A binder for this site on a glutaredoxin family protein faced a problem of mixed chemistry. The largely helical surface set aromatic and aliphatic side chains beside charged ones, and covering the former risked leaving the latter without water or a polar partner.

Target sequence: MATKIIVYTKNNCPNCMHVKFGLKAAEVEFEERNIEEKEEYRKEFDTYGYNAAPVTVFPSGNVLAGFERKEFEDELGF

Starting antibody Fv: VH: QVQLVQSGAEVKKPGASVKVSCKASGYTFTRSLLHWVRQAPGQGLEWMGYINPRSGSTKYNEKFRGKATMTSDTSASTAYMELSSLRSDDTAVYYCARSLSFFSPSFYWGQGTTVTVSS VL: DIVMTQSPSTLSASVGDRVTITCKASQDMGNFRAWYQQKPGKAPKLLISDTTKLQSGVPSRFSGSGSGTEFTLTISSLQPDDFATYFCQQYSGDLATFGQGTKLEIK

This is the structural model for those sequences.
């Protein structure tokens, strides 16, 4: 089982930039999966049932859609 | 409660250097970025860059690359900015500011440090 | 590069007036939008974060709104303490960008 956070992103996505920057600044490891780069990433993304990037999948099974600062802070213990 | 306290005003001659300090209290120093912002007399706010106190990594506004050097001492909860090869147009108020968190770039500000460069 | 244009540069108004200050960014940078108040000789003070979130201790006559490339600060009934310079801010990944400021003066 993967132990990393997975962030599904797309091009020209301000909220994707904010999720990635926040995780990098906090030194939290993650894997970016740009849904415009591979069909398999698009298919994975679609299974979560959201219609916009970013979608962030945690090892716990929790999924955050979009970017709401407090949700990320709460999930990561900040 | 949260405070950023900066070192006192400095008067320098052209060619000298200056090191401004910014001591943080009332929050966990390593859980947010520490930014520096310049305000020349009568001018607006100009972002200079940040240091991540957790890792020591920095990001500079290209305008200030080579002019400013940002460091921190996590054991003292203190950030530093050194300006080198001072010129008269480096005369300004220099603010440190913390972001609210790694996920929120909104700033809480120090009181500012006036640096005056004159012959 | 992100260009921020803040308008107006100077605004003359009377106590009791409703005033609006606007920032336009060259591209949509998401919800990281803030407003600061600065009085002469003082550091900027955060008024609004996350486009609309009023900070603790800030009077409710201040409000923020906006989406896409345009966002605003509104003061619903201007008070004497509100005469100051106001700056907008938008964050672009790891870069912060400020508007050039609006000086709010007594008419």
């Amino acid at each position: 089982m993967a132990t990393k956070i997975i962030v599904y992103t797309k091009n020209n996505c301000p909220n994707c930039m904010h999720v990635k920057f926040g995780l990098k600044a906090a030194e939290v490891e993650f894997e970016e999966r740009n849904i415009e780069e591979k069909e398999e990433y698009r298919k994975e993304f679609d299974t979560y049932g959201y219609n916009a990037a970013p979608v962030t999948v945690f090892p716990s099974g929790n999924v955050l859609a979009g970017f709401e600062r407090k949700e990320f802070e709460d999930e990561l213990g900040f | 409660q949260v405070q950023l306290v900066q070192s006192g005003a400095e008067v320098k001659k052209p060619g000298a250097s200056v090191k401004v300090s910014c001591k943080a209290s009332g929050y966990t120093f390593t859980r947010s970025l520490l930014h520096w912002v310049r305000q020349a007399p009568g001018q607006g706010l100009e972002w200079m860059g940040y240091i991540n106190p957790r890792s020591g990594s920095t990001k500079y506004n290209e305008k200030f690359r080579g002019k400013a050097t940002m460091t921190s001492d996590t054991s003292a909860s203190t950030a530093y900015m050194e300006l080198s090869s001072l010129r008269s147009d480096d005369t300004a108020v220099y603010y440190c500011a913390r972001s609210l968190s790694f996920f929120s770039p909104s700033f809480y500000w120090g009181q500012g440090t006036t640096v005056t460069v004159s012959s | 590069d992100i260009v921020m244009t803040q308008s107006p540069s100077t605004l003359s108004a009377s106590v009791g007036d409703r005033v609006t200050i606007t920032c336009k960014a060259s591209q949509d940078m998401g919800n990281f939008r803030a407003w600061y108040q600065q009085k002469p000789g003082k550091a900027p003070k955060l008024l609004i974060s996350d486009t609309t979130k009023l900070q603790s201790g800030v009077p409710s006559r201040f409000s923020g709104s906006g989406s896409g490339t345009e966002f605003t600060l509104t003061i619903s009934s201007l008070q004497p303490d509100d005469f100051a310079t106001y700056f907008c801010q938008q964050y672009s990944g790891d870069l912060a960008t400020f508007g050039q400021g609006t000086k709010l003066e007594i008419k």

All structures and outcomes here were computed, and none was checked by experiment. Numbering is sequential along each chain. Binder residues carry VH or VL, and numbered residues without a chain label belong to the target. Each mutant was built from the best design so far, called the reference, and compared with it.

The predicted affinity conferred by VH L33R and VL D28K roughly equalled that of the starting design, which remained the reference. VH Leu33 had rested on Phe21, whereas the arginine lay against Ala25, and the lysine lost the aspartate's faint contact with Pro14. New hydrogen bonds to Glu27 and the Phe78 backbone may have been offset by VH contacts lost with Leu23, Arg69 and Glu73.

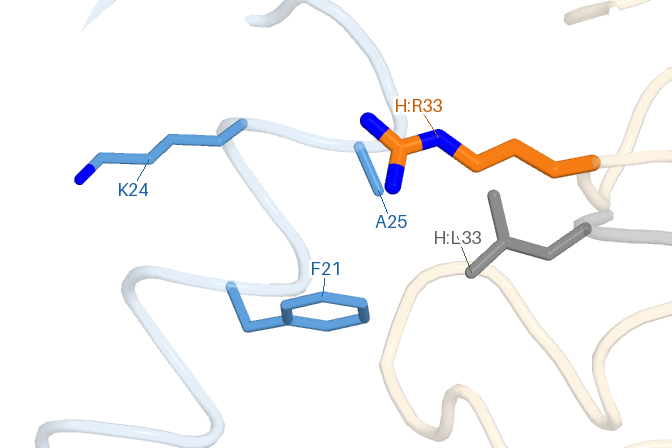
VH L33R is shown with the old side chain gray, the new one orange, and target Phe21, Lys24 and Ala25 blue. The close-ups each come from a single predicted structure, whose polar contacts are dashed; the text goes by what most predictions agree on, which may be fewer bonds.

Swapped into the reference, VL D28Y and VL S92V boosted predicted binding, and both were carried forward. The tyrosine settled against Pro14, which the aspartate had only grazed, while the valine gave up the serine's marginal contact with Met17. Aromatic rings stack well on proline, a plausible source of the gain, although the replacements were not tested separately. VH also gained hydrogen bonds to Glu27 and Arg69.

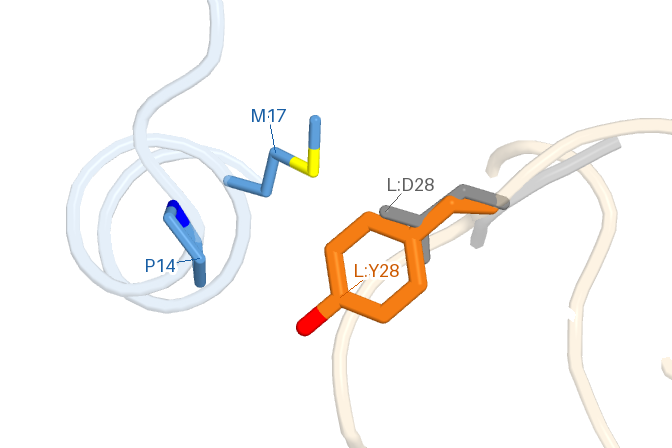
VL D28Y is shown near Pro14 and Met17, with the old binder laid onto the new pose.

With VH L33I and VH N52I in place, the binder was predicted to underperform the reference. VH Ile33 met Phe21, where the reference's leucine met Ala25. VH Ile52 contacted both but could not reproduce the asparagine's hydrogen bonds to Glu27 and the Ala25 backbone. VH Ser55 and VH Ser57 also released Glu27, suggesting that added hydrophobic contact was poor compensation for stranding a carboxylate.

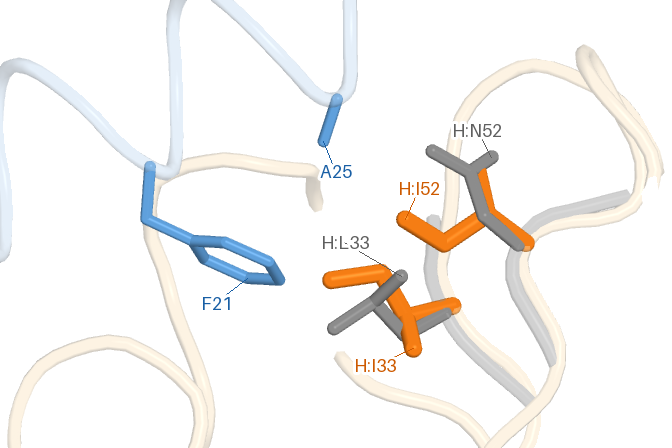
VH N52I and VH L33I are shown near Phe21 and Ala25, with the old binder laid onto the new pose.

The modelled affinity conferred by VH L33N and VL D94E exceeded that of the reference, and this mutant took its place. Where leucine had simply leaned on Ala25, the asparagine's amide allowed a hydrogen bond to its backbone. The longer glutamate lay against Lys24, a complementary charge, whereas the aspartate had only brushed Phe21. Either change could have helped, even though VH Asn52 traded its hydrogen bonds for simple contact with Glu27.

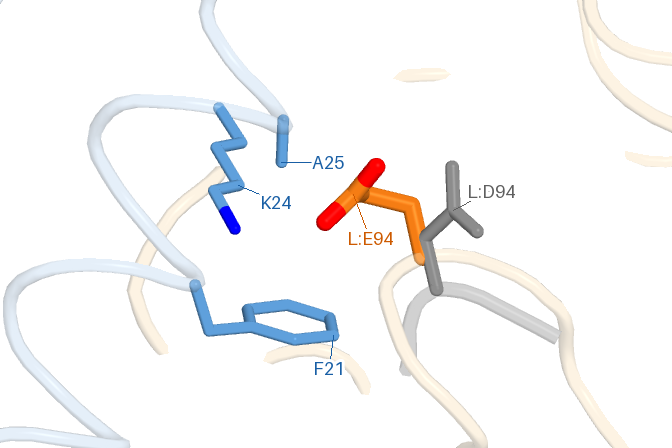
VL D94E is shown with Phe21, Lys24 and Ala25.

Introduced into this new reference, VH S57G and VL N31K severely impaired predicted binding. Glycine lacked the hydroxyl that had bonded to Glu27. The lysine scarcely reached His18, with which VL Asn31 had made close contact and a backbone hydrogen bond. VH Ser104 also lost its bond to Arg69, so the penalty probably reflected weaker polar pairing across the site.

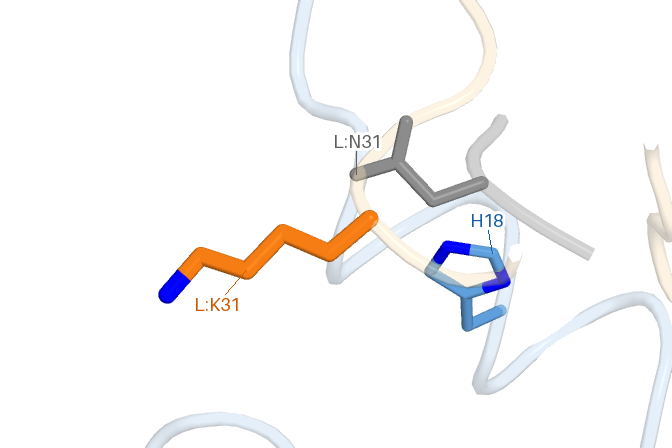
VL N31K is shown beside His18.

Carrying VH F102Y and VL A96S, the binder fell below the reference in predicted affinity. The tyrosine kept the phenylalanine's contacts with Ala25, Ala26 and Phe78, and neither residue at VL position 96 engaged the target steadily. The contacts did not explain the decline.

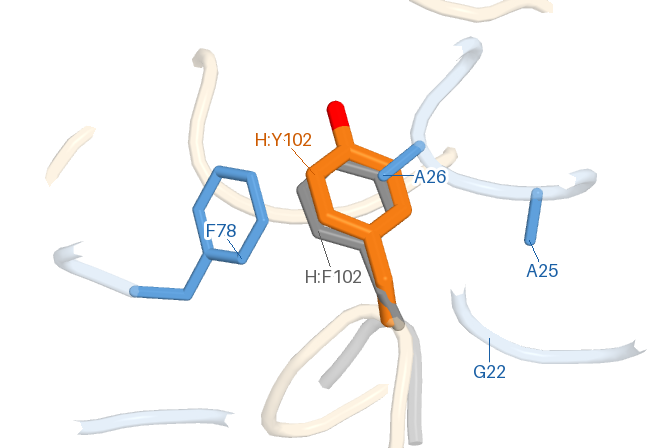
VH F102Y is shown with Gly22, Ala25, Ala26 and Phe78.

The computed affinity with VH F102I and VH F103L trailed far behind that of the reference. VH Phe102 had covered Ala25, Ala26 and Phe78, while VH Phe103 had nestled among Gly22, Leu23, Phe67, Arg69, Phe72 and Leu76. The mutant could not be placed reliably on the target. Smaller aliphatic side chains perhaps failed to fill this mostly hydrophobic region.

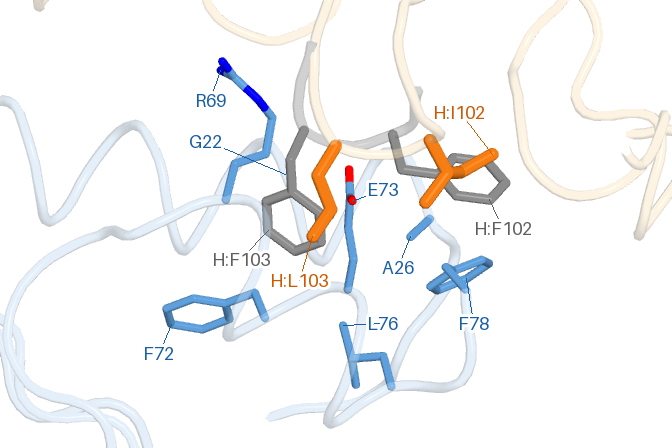
VH F102I and VH F103L are shown with target residues including Ala26, Phe72 and Phe78.

Swapped into the reference, VH S101L and VH F103S sharply weakened predicted binding. Leucine removed the hydroxyl that had bonded to Glu73, and serine replaced the well-surrounded ring with a small polar group. Both losses were plausible causes, but the binding geometry was too uncertain to reveal new contacts.

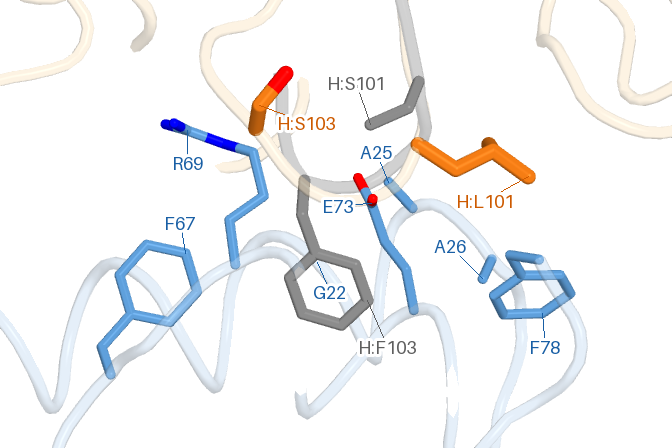
VH S101L and VH F103S are shown near Phe67, Arg69 and Glu73, with the mutant laid onto the earlier design's pose.

With VH F102Y and VH F103R in place, the binder was expected to underperform the reference greatly. Again no dependable bound arrangement emerged. The tyrosine had appeared earlier in a milder decline, which cast suspicion on the arginine, whose charge would be costly to bury among hydrophobic residues and near the target's Arg69.

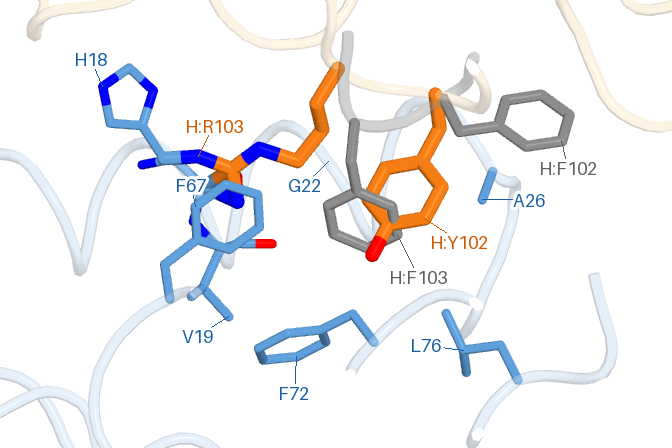
VH F102Y and VH F103R are shown with target residues including Phe67, Phe72 and Leu76.

The predicted affinity conferred by VH F102W and VH S104D trailed that of the reference. Tryptophan reached the same partners as phenylalanine. The aspartate stayed against Arg69 but, despite its complementary charge, lost the serine's hydrogen bond. Bonds from VH Asn33 to Ala25 and VH Ser101 to Glu73 also disappeared, hinting at a disturbed fit.

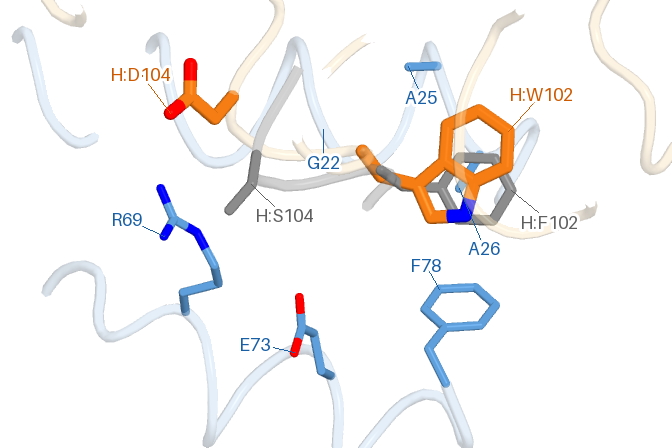
VH F102W and VH S104D are shown with target residues including Ala25, Arg69 and Phe78.

Placed in the reference, VH R54I and VL G93F impaired modelled binding. The arginine had bonded to the Ala26 backbone and lain along Phe78, while isoleucine kept only a trace of the latter contact. The new phenylalanine reached Phe21, but VH Pro105 and VL Tyr91 lost hold of that ring, so it may have merely displaced existing partners.

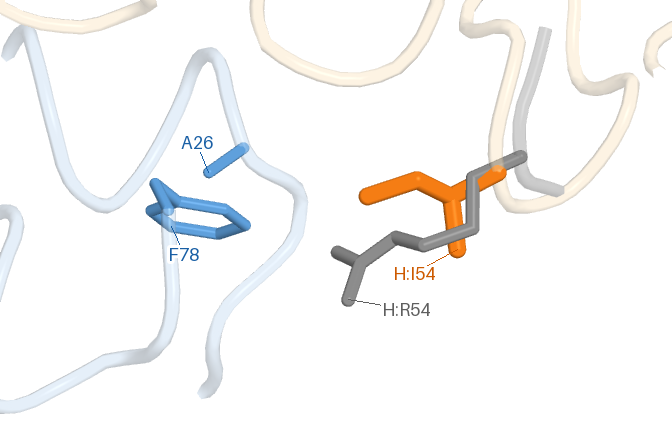
VH R54I is shown with Ala26 and Phe78.

Bearing VH N52K and VL Y28D, the binder fell far short of the reference in predicted affinity. The lysine stayed against Glu27 and bonded to the Lys24 backbone, but hydrogen bonds from VH Ser57 to Glu27 and VH Ser104 to Arg69 vanished. The aspartate also abandoned the tyrosine's contacts with Pro14 and Met17. These losses apparently outweighed the new bond.

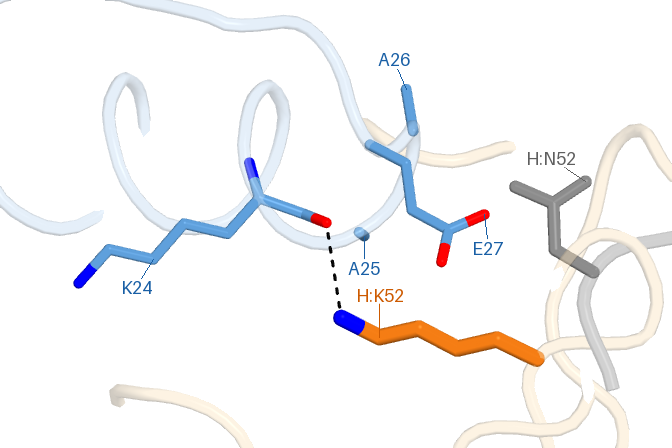
VH N52K is shown with Lys24, Ala25, Ala26 and Glu27.

The affinity computed for VH N52T with VL Y28V lay far below that of the reference. Threonine preserved the contact with Glu27, while valine made no lasting contact with Pro14 or Met17. Hydrophobicity without the tyrosine's reach seemed insufficient, although the branched threonine may have contributed too.

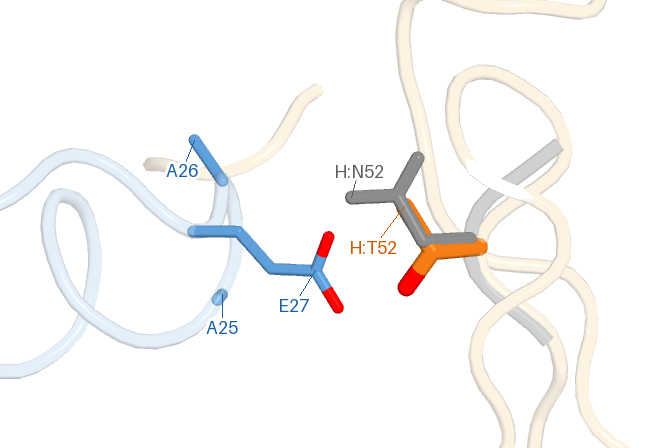
VH N52T is shown with Ala25, Ala26 and Glu27.

Swapped into the reference, VL Y28D and VL E94D reduced predicted binding. The shorter acid at VL position 94 still met Lys24, but VL Asp28 left Pro14 and only skimmed Met17. The missing aromatic ring was therefore the likelier cause.

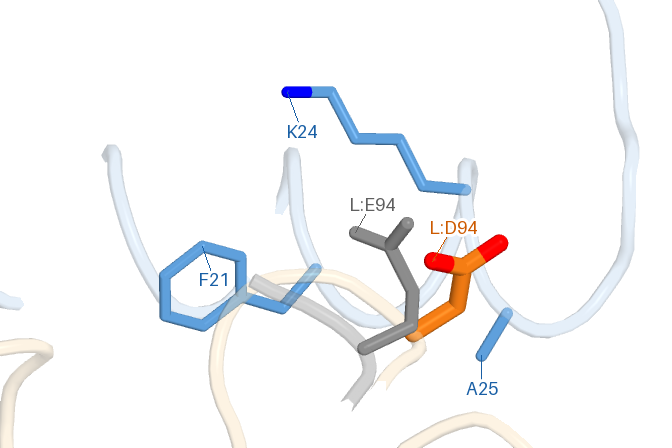
VL E94D is shown with Phe21, Lys24 and Ala25.

With VH F103L and VL Y28L in place, the binder was predicted to underperform the reference by a wide margin. VH Leu103 kept the backbone hydrogen bond to Arg69 and contact with Gly22, Phe67 and Phe72, but no longer reached Leu23 or Leu76. VL Leu28 only grazed Asn12 and Met17. At both positions, leucine appeared too small to stand in for a ring.

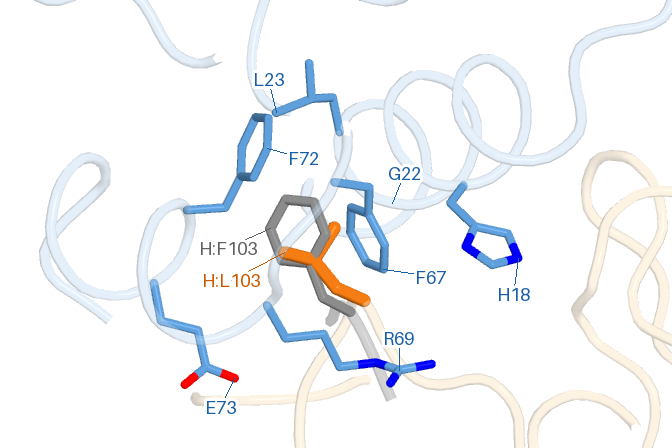
VH F103L is shown with target residues including Gly22, Leu23, Phe67 and Phe72.

The modelled affinity conferred by VL N31I and VL G93N was far lower than that of the reference. Isoleucine remained against His18 but lost the backbone hydrogen bond, and VL Asn93, like the glycine, hardly engaged Phe21. Neighbouring VL Glu94 lost Lys24, possibly because replacing a flexible glycine reshaped the loop.

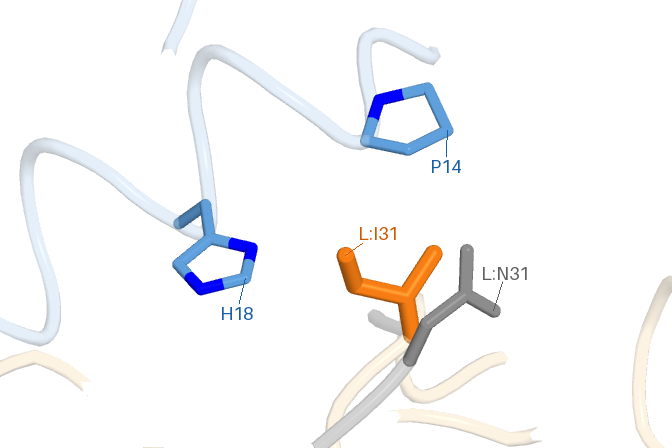
VL N31I is shown with Pro14 and His18.

Introduced into the reference, VL M29V and VL N31Y weakened predicted binding. Valine, like methionine, made only glancing contact with Met17. The new tyrosine spread across Met17, His18 and Phe21, but the backbone hydrogen bond with His18 was lost, and VL Tyr28 parted from Met17. Broader coverage seemingly did not repay those losses.

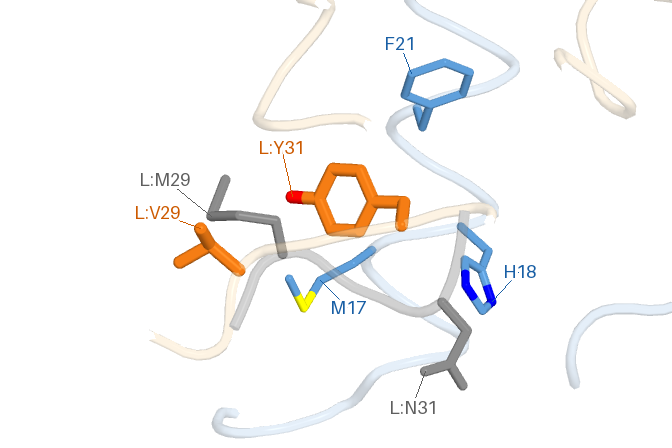
VL M29V and VL N31Y are shown with Met17, His18 and Phe21.

The best design overall combined VH L33N with VL D28Y, VL S92V and VL D94E. It was predicted to bind far better than the starting design, with moderate confidence in the modelled interface.

Final sequence: VH: QVQLVQSGAEVKKPGASVKVSCKASGYTFTRSNLHWVRQAPGQGLEWMGYINPRSGSTKYNEKFRGKATMTSDTSASTAYMELSSLRSDDTAVYYCARSLSFFSPSFYWGQGTTVTVSS VL: DIVMTQSPSTLSASVGDRVTITCKASQYMGNFRAWYQQKPGKAPKLLISDTTKLQSGVPSRFSGSGSGTEFTLTISSLQPDDFATYFCQQYVGELATFGQGTKLEIK

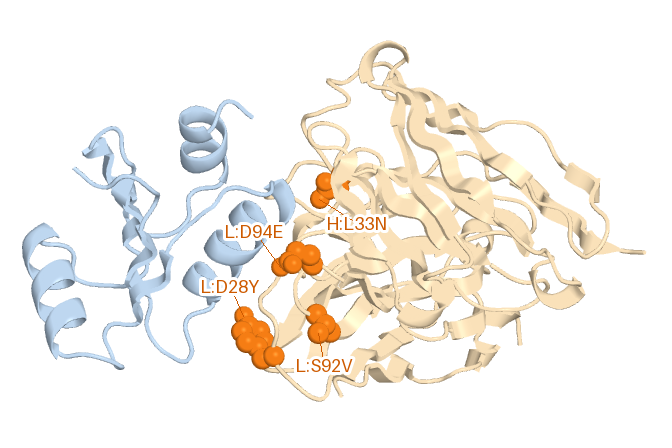
The final complex is shown with the target pale blue, the binder pale orange, and side chains that differ from the start as orange spheres.

Because replacements came in pairs, the preferences of single positions remained inferences. The predictions favored an aromatic core, with VH Phe103 among Leu23, Phe67, Phe72 and Leu76, and VH Phe102 over Ala25, Ala26 and Phe78. They also favored VL Tyr28 against Pro14 and Met17, while the unvaried VL Phe32 and VL Tyr91 covered Phe21.

Around that core, the favored side chains were polar: asparagine at VH 33 for the Ala25 backbone, at VH 52 beside Glu27 and at VL 31 for His18, with serines at VH 55, 57, 101 and 104 bonding to Glu27, Glu73 and Arg69. VH Arg54 reached the Ala26 backbone, and the acidic VL Asp50 and VL Glu94 faced Arg69 and Lys24 respectively. The predictions argued against shrinking the core rings, replacing them with charges, enlarging VH Phe102, or trading the surrounding hydrogen bonds for hydrophobic bulk.